The target is a response regulator receiver protein.

Target sequence: MNREQGTGSRRDNYELQITNYKLQITNYELRITNYDVMSIKCILVIDDEEVIQEVIQGCLEDIGEWEVITASSGKEGLLVAESKLPDGILLDVSMPEMDGLETLQKLQLHPVTQRIPVVLLTAKVQPADQARFSQLAVAGVIPKPFDPLILVDLVANAFHWDV

Starting minibinder sequence: SPVQRKMLLLYKFVKMMLRLLEKAAGSSGGAFDEYMEIIERHYESFKDYMEREIEALEKTEPPEEVEALRREFEEQMRVLKKFIEELKRLQ

Predicted complex (target, then binder):
């Protein structure tokens, strides 16, 4: 009984320590830069895996300093892209309910979204997959798993954004 | 300055890692395992990257500035490692 309560208190204390340290880091960051607190670029991330989606969002928001919006399916992604008109789209090509390549085709055919550049995310790293992807009209292809600094650099380069 | 830019990158990386650790702490089962694998991979990748960048900066930048960056880098990676190991023990 006391052990169970102690474990819960240690987890609560851990989360508090994390929160406090995040504030400290944010203060350090602000002291050393003319920090622009408003992002001018917006990325739509279309990925049905919640953990991966949150990892990507953290990389792009905290390191890239971009605004991130998310969609968990191709259908949702198409609707969000039409309504929000992001500056770029990061699209997972292995979503189960709608093939990521099918989603890409629909984005590129739609008059409202056809000019939005798309970078593909893929676990399909075999040479045949890479050859196929290289023939698509996409701004880039990024493998999963990815390095956070490489992800940000590749996205910035693919979309021609200054970092 | 190039040193100042790497110091800023260090803090951005630490902030991102703390976000992931917070998400992992609120998760369980397979999601927790997935977060931890990603967190540990990002930690090692960044560590390798920064060690190489600091060595390169030592060749071109004022020694006092680079030493300050190295000291802060080592401290922040130590603190991150502590958070990672503590979370694993709470599982």
């Amino acid at each position: 009984m006391n052990r169970e309560q102690g474990t819960g208190s240690r987890r609560d204390n851990y989360e508090l320590q994390i929160t406090n340290y995040k504030l400290q880091i944010t203060n350090y960051e602000l002291r050393i830069t003319n920090y622009d607190v408003m992002s001018i670029k917006c990325i739509l991330v279309i990925d049905d895996e919640e953990v991966i989606q949150e990892v990507i969002q953290g990389c792009l928001e905290d390191i890239g300093e971009w605004e991130v919006i998310t969609a968990s399916s191709g259908k949702e992604g198409l609707l969000v892209a039409e309504s929000k008109l992001p500056d770029g789209i990061l699209l997972d090509v292995s979503m189960p309910e709608m093939d990521g390549l099918e989603t890409l085709q629909k984005l590129q055919l739609h008059p409202v979204t056809q000019r939005i550049p798309v970078v593909l995310l893929t676990a399909k790293v075999q040479p045949a997959d890479q050859a196929r992807f290289s023939q698509l009209a996409v701004a880039g292809v990024i493998p999963k798993p990815f390095d956070p600094l490489i992800l940000v650099d590749l996205v910035a380069n693919a979309f021609h954004w200054d970092v | 300055s190039p040193v100042q830019r790497k110091m800023l990158l260090l803090y951005k990386f630490v902030k991102m890692m703390l976000r992931l650790l917070e998400k992992a702490a609120g998760s369980s089962g397979g999601a927790f395992d997935e977060y931890m694998e990603i967190i540990e991979r990002h930690y090692e990748s960044f560590k390798d990257y920064m060690e190489r960048e600091i060595e390169a900066l030592e060749k071109t930048e004022p020694p006092e500035e680079v030493e300050a960056l190295r000291r802060e880098f080592e401290e922040q990676m130590r603190v991150l490692k502590k958070f990672i190991e503590e979370l694993k023990r709470l599982q």

All structures and binding effects described here are computed predictions, and none has been measured.

## Mutant 1: L9W and L20Y

In the binder's first helix, L9 rests against target L149 and L20 against target V55. The L9W/L20Y mutant is predicted to bind much more weakly than the parent sequence, here the starting design.

W9 contacts target I63 instead of L149, while Y20 stays on V55 and hydrogen-bonds to its backbone. Binder E22 loses its hydrogen bond to target T19. One or both rings may be too bulky for the helix to sit as before. Neither substitution is kept.

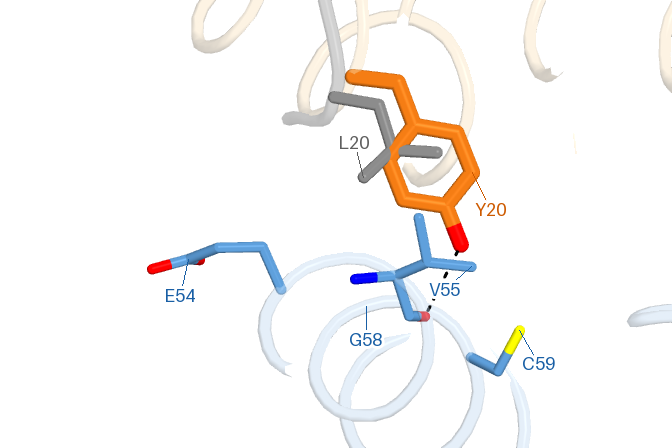
L20Y, with the old side chain in gray, the new one in orange and target E54, V55, G58 and C59 in blue. These views use one predicted model apiece and draw its polar contacts as dashes; the description keeps to bonds found in a majority of the models.

## Mutant 2: A25L and V79A

Binder A25, in helix 1, touches target Y14 and E15; V79, in helix 3, touches target Y21. The computed call for A25L/V79A is that binding is flat.

Both new residues retain those partners, and L25 adds a backbone hydrogen bond to target R11. Other contacts come and go, so gains and losses may cancel. The parent sequence stands.

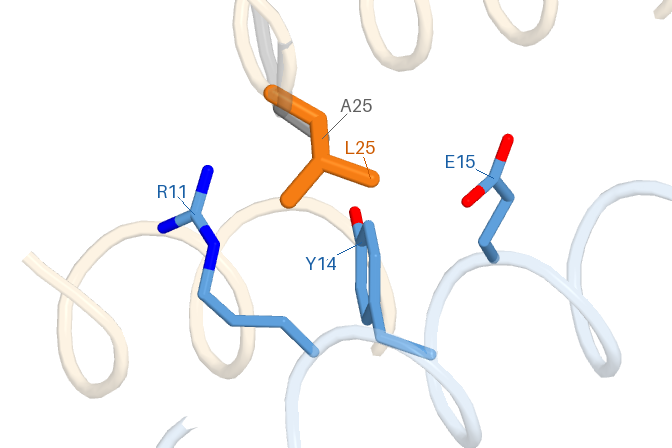
A25L beside target R11, Y14 and E15.

## Mutant 3: K23L

K23, in binder helix 1, lies against target E54. With K23L present, modelled binding appears unaffected.

Leucine touches E54 as well, which suggests that the lysine's positive charge contributes little in this design, despite its acidic neighbor. The substitution is not carried forward.

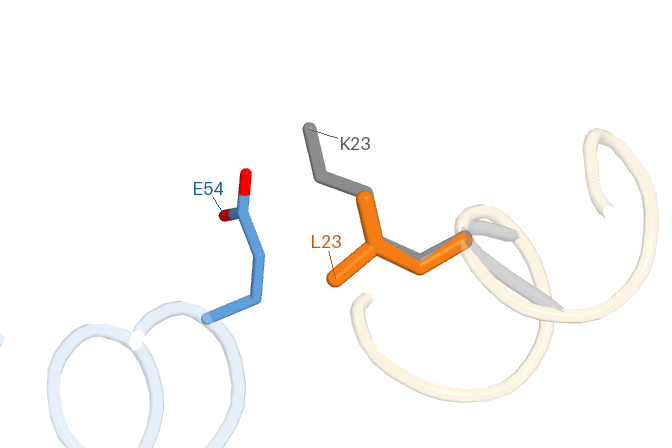
K23L beside target E54.

## Mutant 4: R19Q and L90H

Binder R19, in helix 1, covers target G58 and forms salt bridges with E61 and D62. L90, at the end of helix 3, contacts target R10, R11 and Y14. When binding is computed for R19Q/L90H, the result is a large loss relative to the parent sequence.

The mutant cannot be placed reliably on the target, so its contacts are unknown. Neutral glutamine cannot form salt bridges, a plausible cause, though L90H may share the blame. Both are dropped.

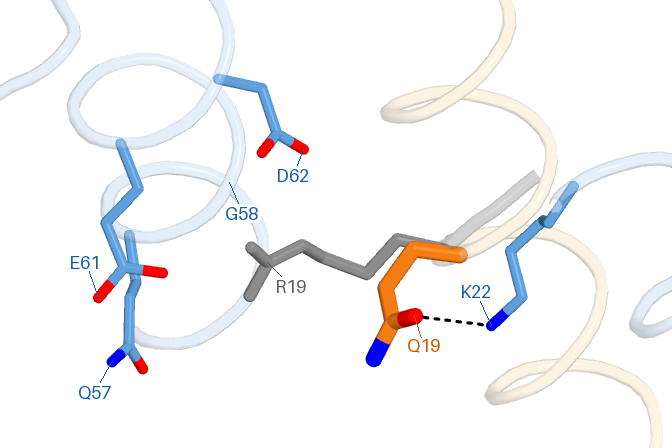
R19Q with target K22, Q57, G58, E61 and D62.

## Mutant 5: K12Y and M16H

In binder helix 1, K12 touches target I63 and forms a salt bridge with E65, while M16 sits among target G58, C59, D62, I63 and P148. Predicted binding strength for K12Y/M16H is far lower than for the parent sequence.

Y12 reaches target E29 and hydrogen-bonds to E65, and H16 retains only C59 and I63. The cost probably comes from the lost charge pair, a polar ring in a largely hydrophobic site, or both. The parent sequence is unchanged.

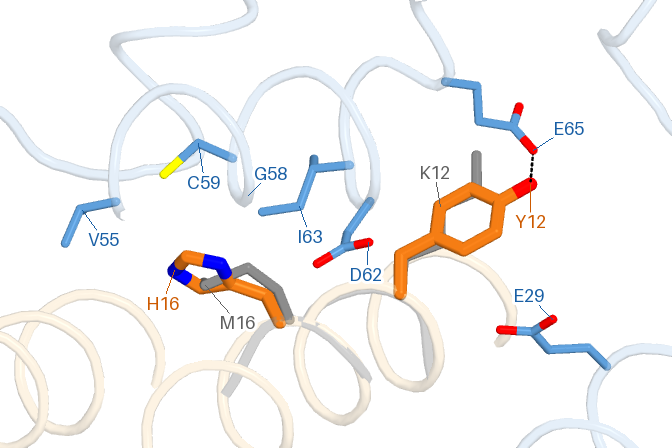
M16H and K12Y with target E29, V55, G58, C59, D62, I63 and E65.

## Mutant 6: Q76H and L87V

In binder helix 3, Q76 hydrogen-bonds to target Y21 and L87 leans on target Y14. In terms of predicted binding, Q76H/L87V is an improvement over the parent sequence.

H76 preserves the hydrogen bond and lays its ring against target Y21, I25 and Y28. V87 leaves Y14 and only grazes target I18. The added ring packing is a plausible explanation, although neither substitution is tested alone. Both enter the parent sequence.

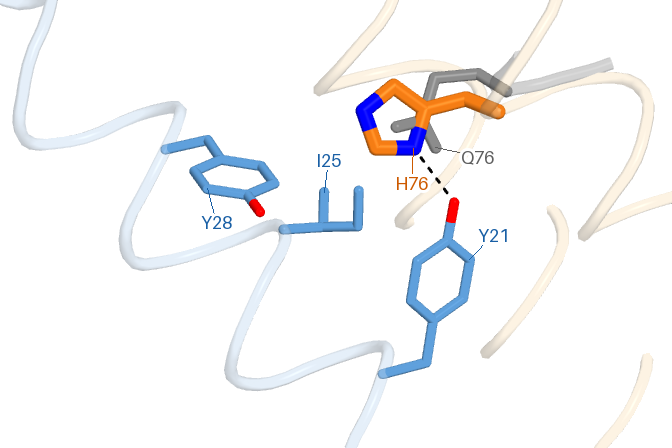
Q76H beside target Y21, I25 and Y28.

## Mutant 7: F13I and Y35M

Binder F13, in helix 1, just brushes target I63 and P148; Y35, in helix 2, contacts target V51 and E54. The F13I/Y35M mutant is expected to show much weaker binding than the parent sequence.

I13 meets target I63 and L149, and M35 keeps the tyrosine's partners. Nearby, binder L9 loses target L149 and M16 loses P148. The contacts do not readily explain so large a drop; perhaps one of the aromatic rings braces the binder's helices. Neither substitution is retained.

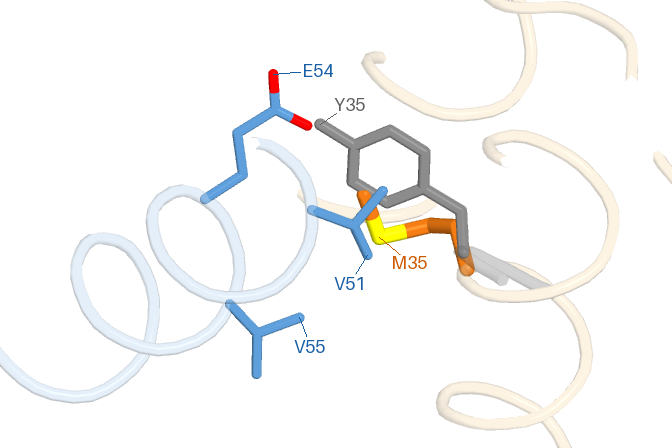
Y35M with target V51, E54 and V55.

## Mutant 8: H42F

H42, in binder helix 2, touches only target P148. The prediction for H42F is that binding goes up.

F42 keeps P148 and also reaches target V55, C59 and F146, spanning a helix and a loop. A nonpolar ring apparently fills this hydrophobic patch better than the smaller, polar imidazole. H42F is the sole substitution, so it earns the credit, and it joins the parent sequence.

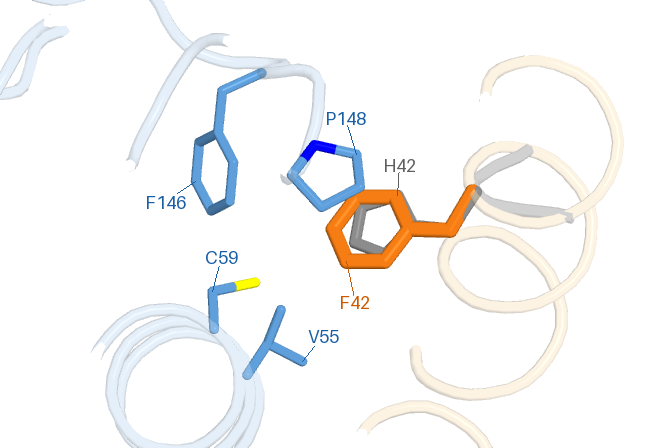
H42F with target V55, C59, F146 and P148.

## Mutant 9: F42L and F83I

Binder F42 covers the patch just described, and F83, in helix 3, contacts target Q17, I18 and Y21. In the presence of F42L/F83I, modelled binding appears greatly diminished.

I83 keeps the same partners, but L42 reaches only P148. Binder Y35 also loses target V55, and H76 loses I25. Leucine is probably too small to span the patch, although a cost from F83I cannot be excluded. Both phenylalanines stay.

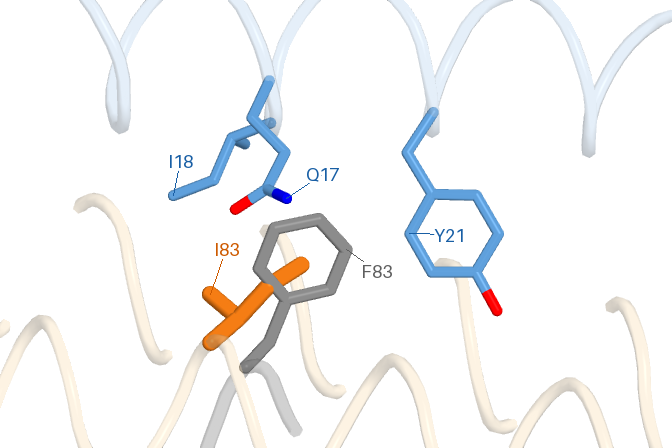
F83I beside target Q17, I18 and Y21.

## Mutant 10: L9Y and K23N

Binder L9 touches target L149, and in the current parent sequence K23 forms a salt bridge with target E54. Computing binding for L9Y/K23N gives a loss relative to the parent sequence.

Y9 finds no stable partner and N23 scarcely reaches E54. New contacts from binder F83 and V87 to target Y14 evidently do not compensate. As with L9W, an aromatic ring at position 9 gives up L149, which may matter, but so may the missing salt bridge. The mutant is set aside.

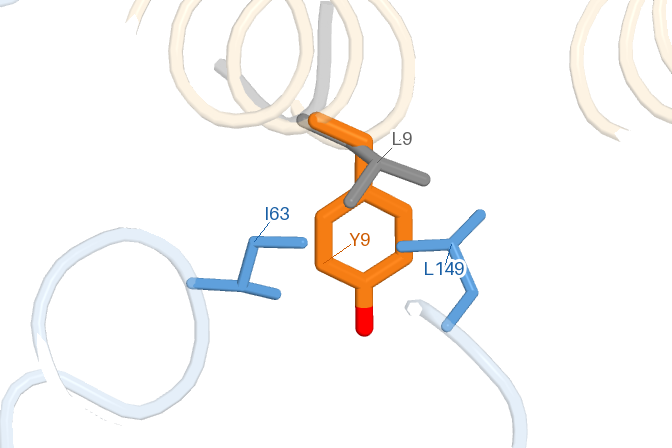
L9Y with target I63 and L149.

## Mutant 11: L18I

L18, in binder helix 1, lies against target I18, Y21 and K22. Predicted binding strength for L18I seems level with that of the parent sequence.

The isoleucine meets the same target residues, with mixed contact changes elsewhere, so side-chain branching seems to matter little here. Leucine remains in the parent sequence.

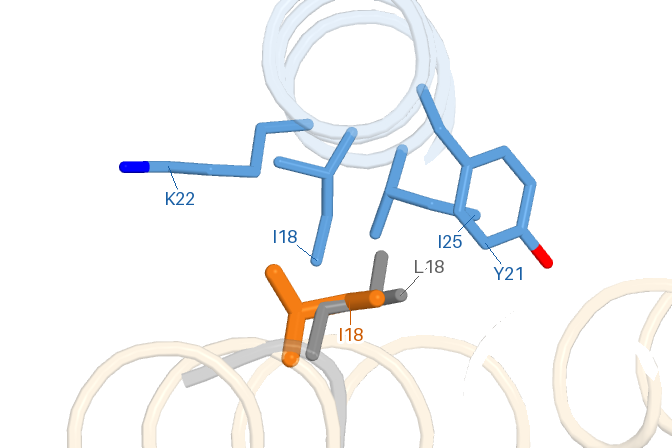
Binder L18I beside target I18, Y21, K22 and I25.

## Mutant 12: L8I and R19L

In binder helix 1, L8 contacts target E29 and I32, and R19 pairs with target E61 and D62. For predicted binding, L8I/R19L is a large step backward from the parent sequence.

I8 keeps only I32, while L19 merely skims target G58 and D62, with no salt bridges. Like mutant 4, this suggests that the acidic pair needs a positive partner, though each mutant carries a second substitution. Neither change is adopted.

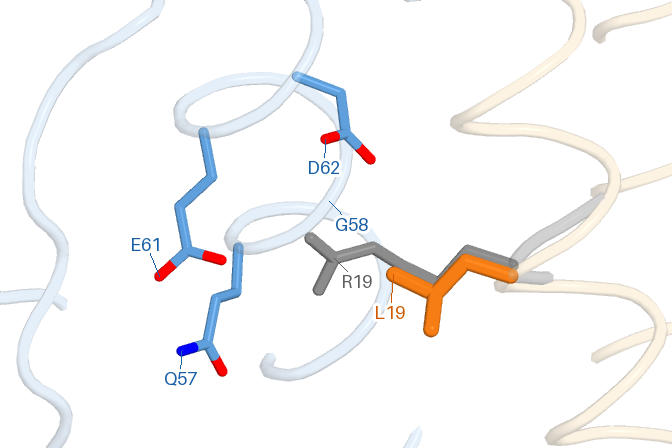
R19L with target Q57, G58, E61 and D62.

## Mutant 13: M16L and F83L

Binder M16 contacts target G58, C59, D62, I63 and P148, and F83 contacts target Q17, I18 and Y21. The M16L/F83L mutant is expected to bind on par with the parent sequence.

L16 holds on to G58, C59 and I63, and L83 to Q17 and Y21. Leucine seems to preserve enough hydrophobic packing at both sites, unless opposing effects cancel. The parent sequence stays as it is.

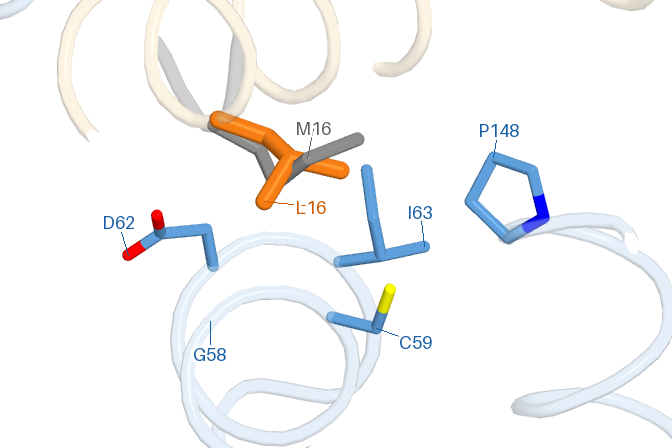
M16L among target G58, C59, D62, I63 and P148.

## Mutant 14: M16L and L18E

Binder M16 still occupies the site around target C59, and L18 rests on target I18, Y21 and K22. The computed call for M16L/L18E is that binding is up.

L16 contacts target G58, C59, I63 and P148, while E18 only grazes target I18 and K22. Binder M7, L8 and Y11 each lose some packing, so the contacts do not explain the gain. Glutamate may be attracted to target K22, but no salt bridge appears between them. Both substitutions enter the parent sequence.

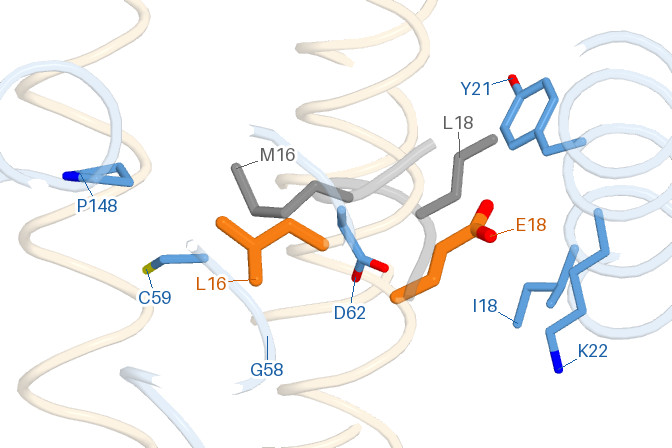
M16L and L18E with target I18, Y21, K22, G58, C59, D62 and P148.

## Mutant 15: L16V and E22A

In binder helix 1, L16 touches target G58, C59, I63 and P148, and E22 forms a salt bridge with target K22. With L16V/E22A present, predicted binding appears diminished.

V16 contacts target C59, D62 and I63 but loses G58 and P148, and A22 makes no lasting contact. Valine's shorter reach, the lost salt bridge or both could be responsible. Neither substitution is kept.

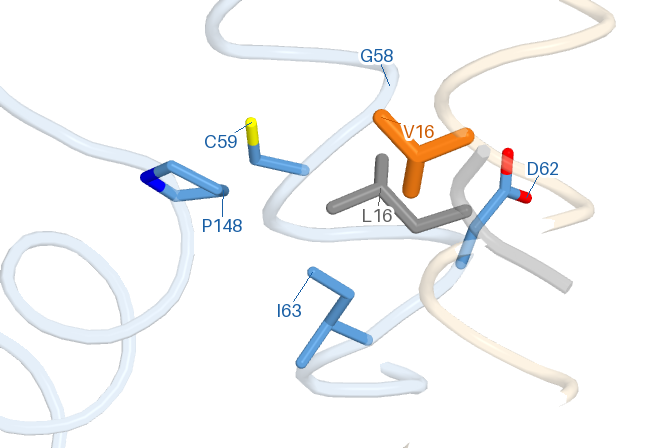
L16V among target G58, C59, D62, I63 and P148.

## The resulting design

The best design is mutant 14, which carries M16L, L18E, H42F, Q76H and L87V. It is predicted to bind far better than the starting design, and its interface is modelled with confidence.

Final sequence: SPVQRKMLLLYKFVKLMERLLEKAAGSSGGAFDEYMEIIERFYESFKDYMEREIEALEKTEPPEEVEALRREFEEHMRVLKKFIEEVKRLQ

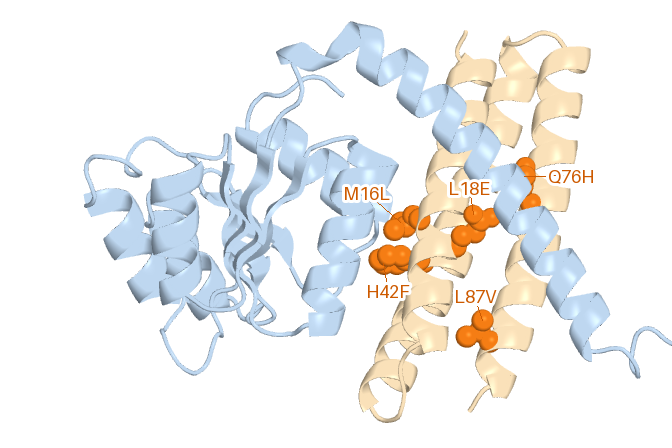
The final complex, with the target in pale blue, the binder in pale orange and side chains that differ from the start as orange spheres.

## What the target wants

The predictions favor hydrophobic cover for target V55, C59, I63, F146, P148 and L149. The clearest case is phenylalanine at binder position 42, accompanied by leucine or methionine at 16 and leucine at 9 and 20. Around this patch they favor complementary charges, above all binder R19 against target E61 and D62, and probably K12 against target E65 and E22 against target K22. Binder H76, hydrogen-bonded to target Y21, and binder E18 each belong to a favored pair of substitutions.

The predictions disfavor mutants that put bulky aromatics at binder positions 9 and 20, put histidine or valine at 16, shrink F42, neutralize R19, or replace F13 and Y35 together. These warnings all come from double mutants, so each position's share remains an inference.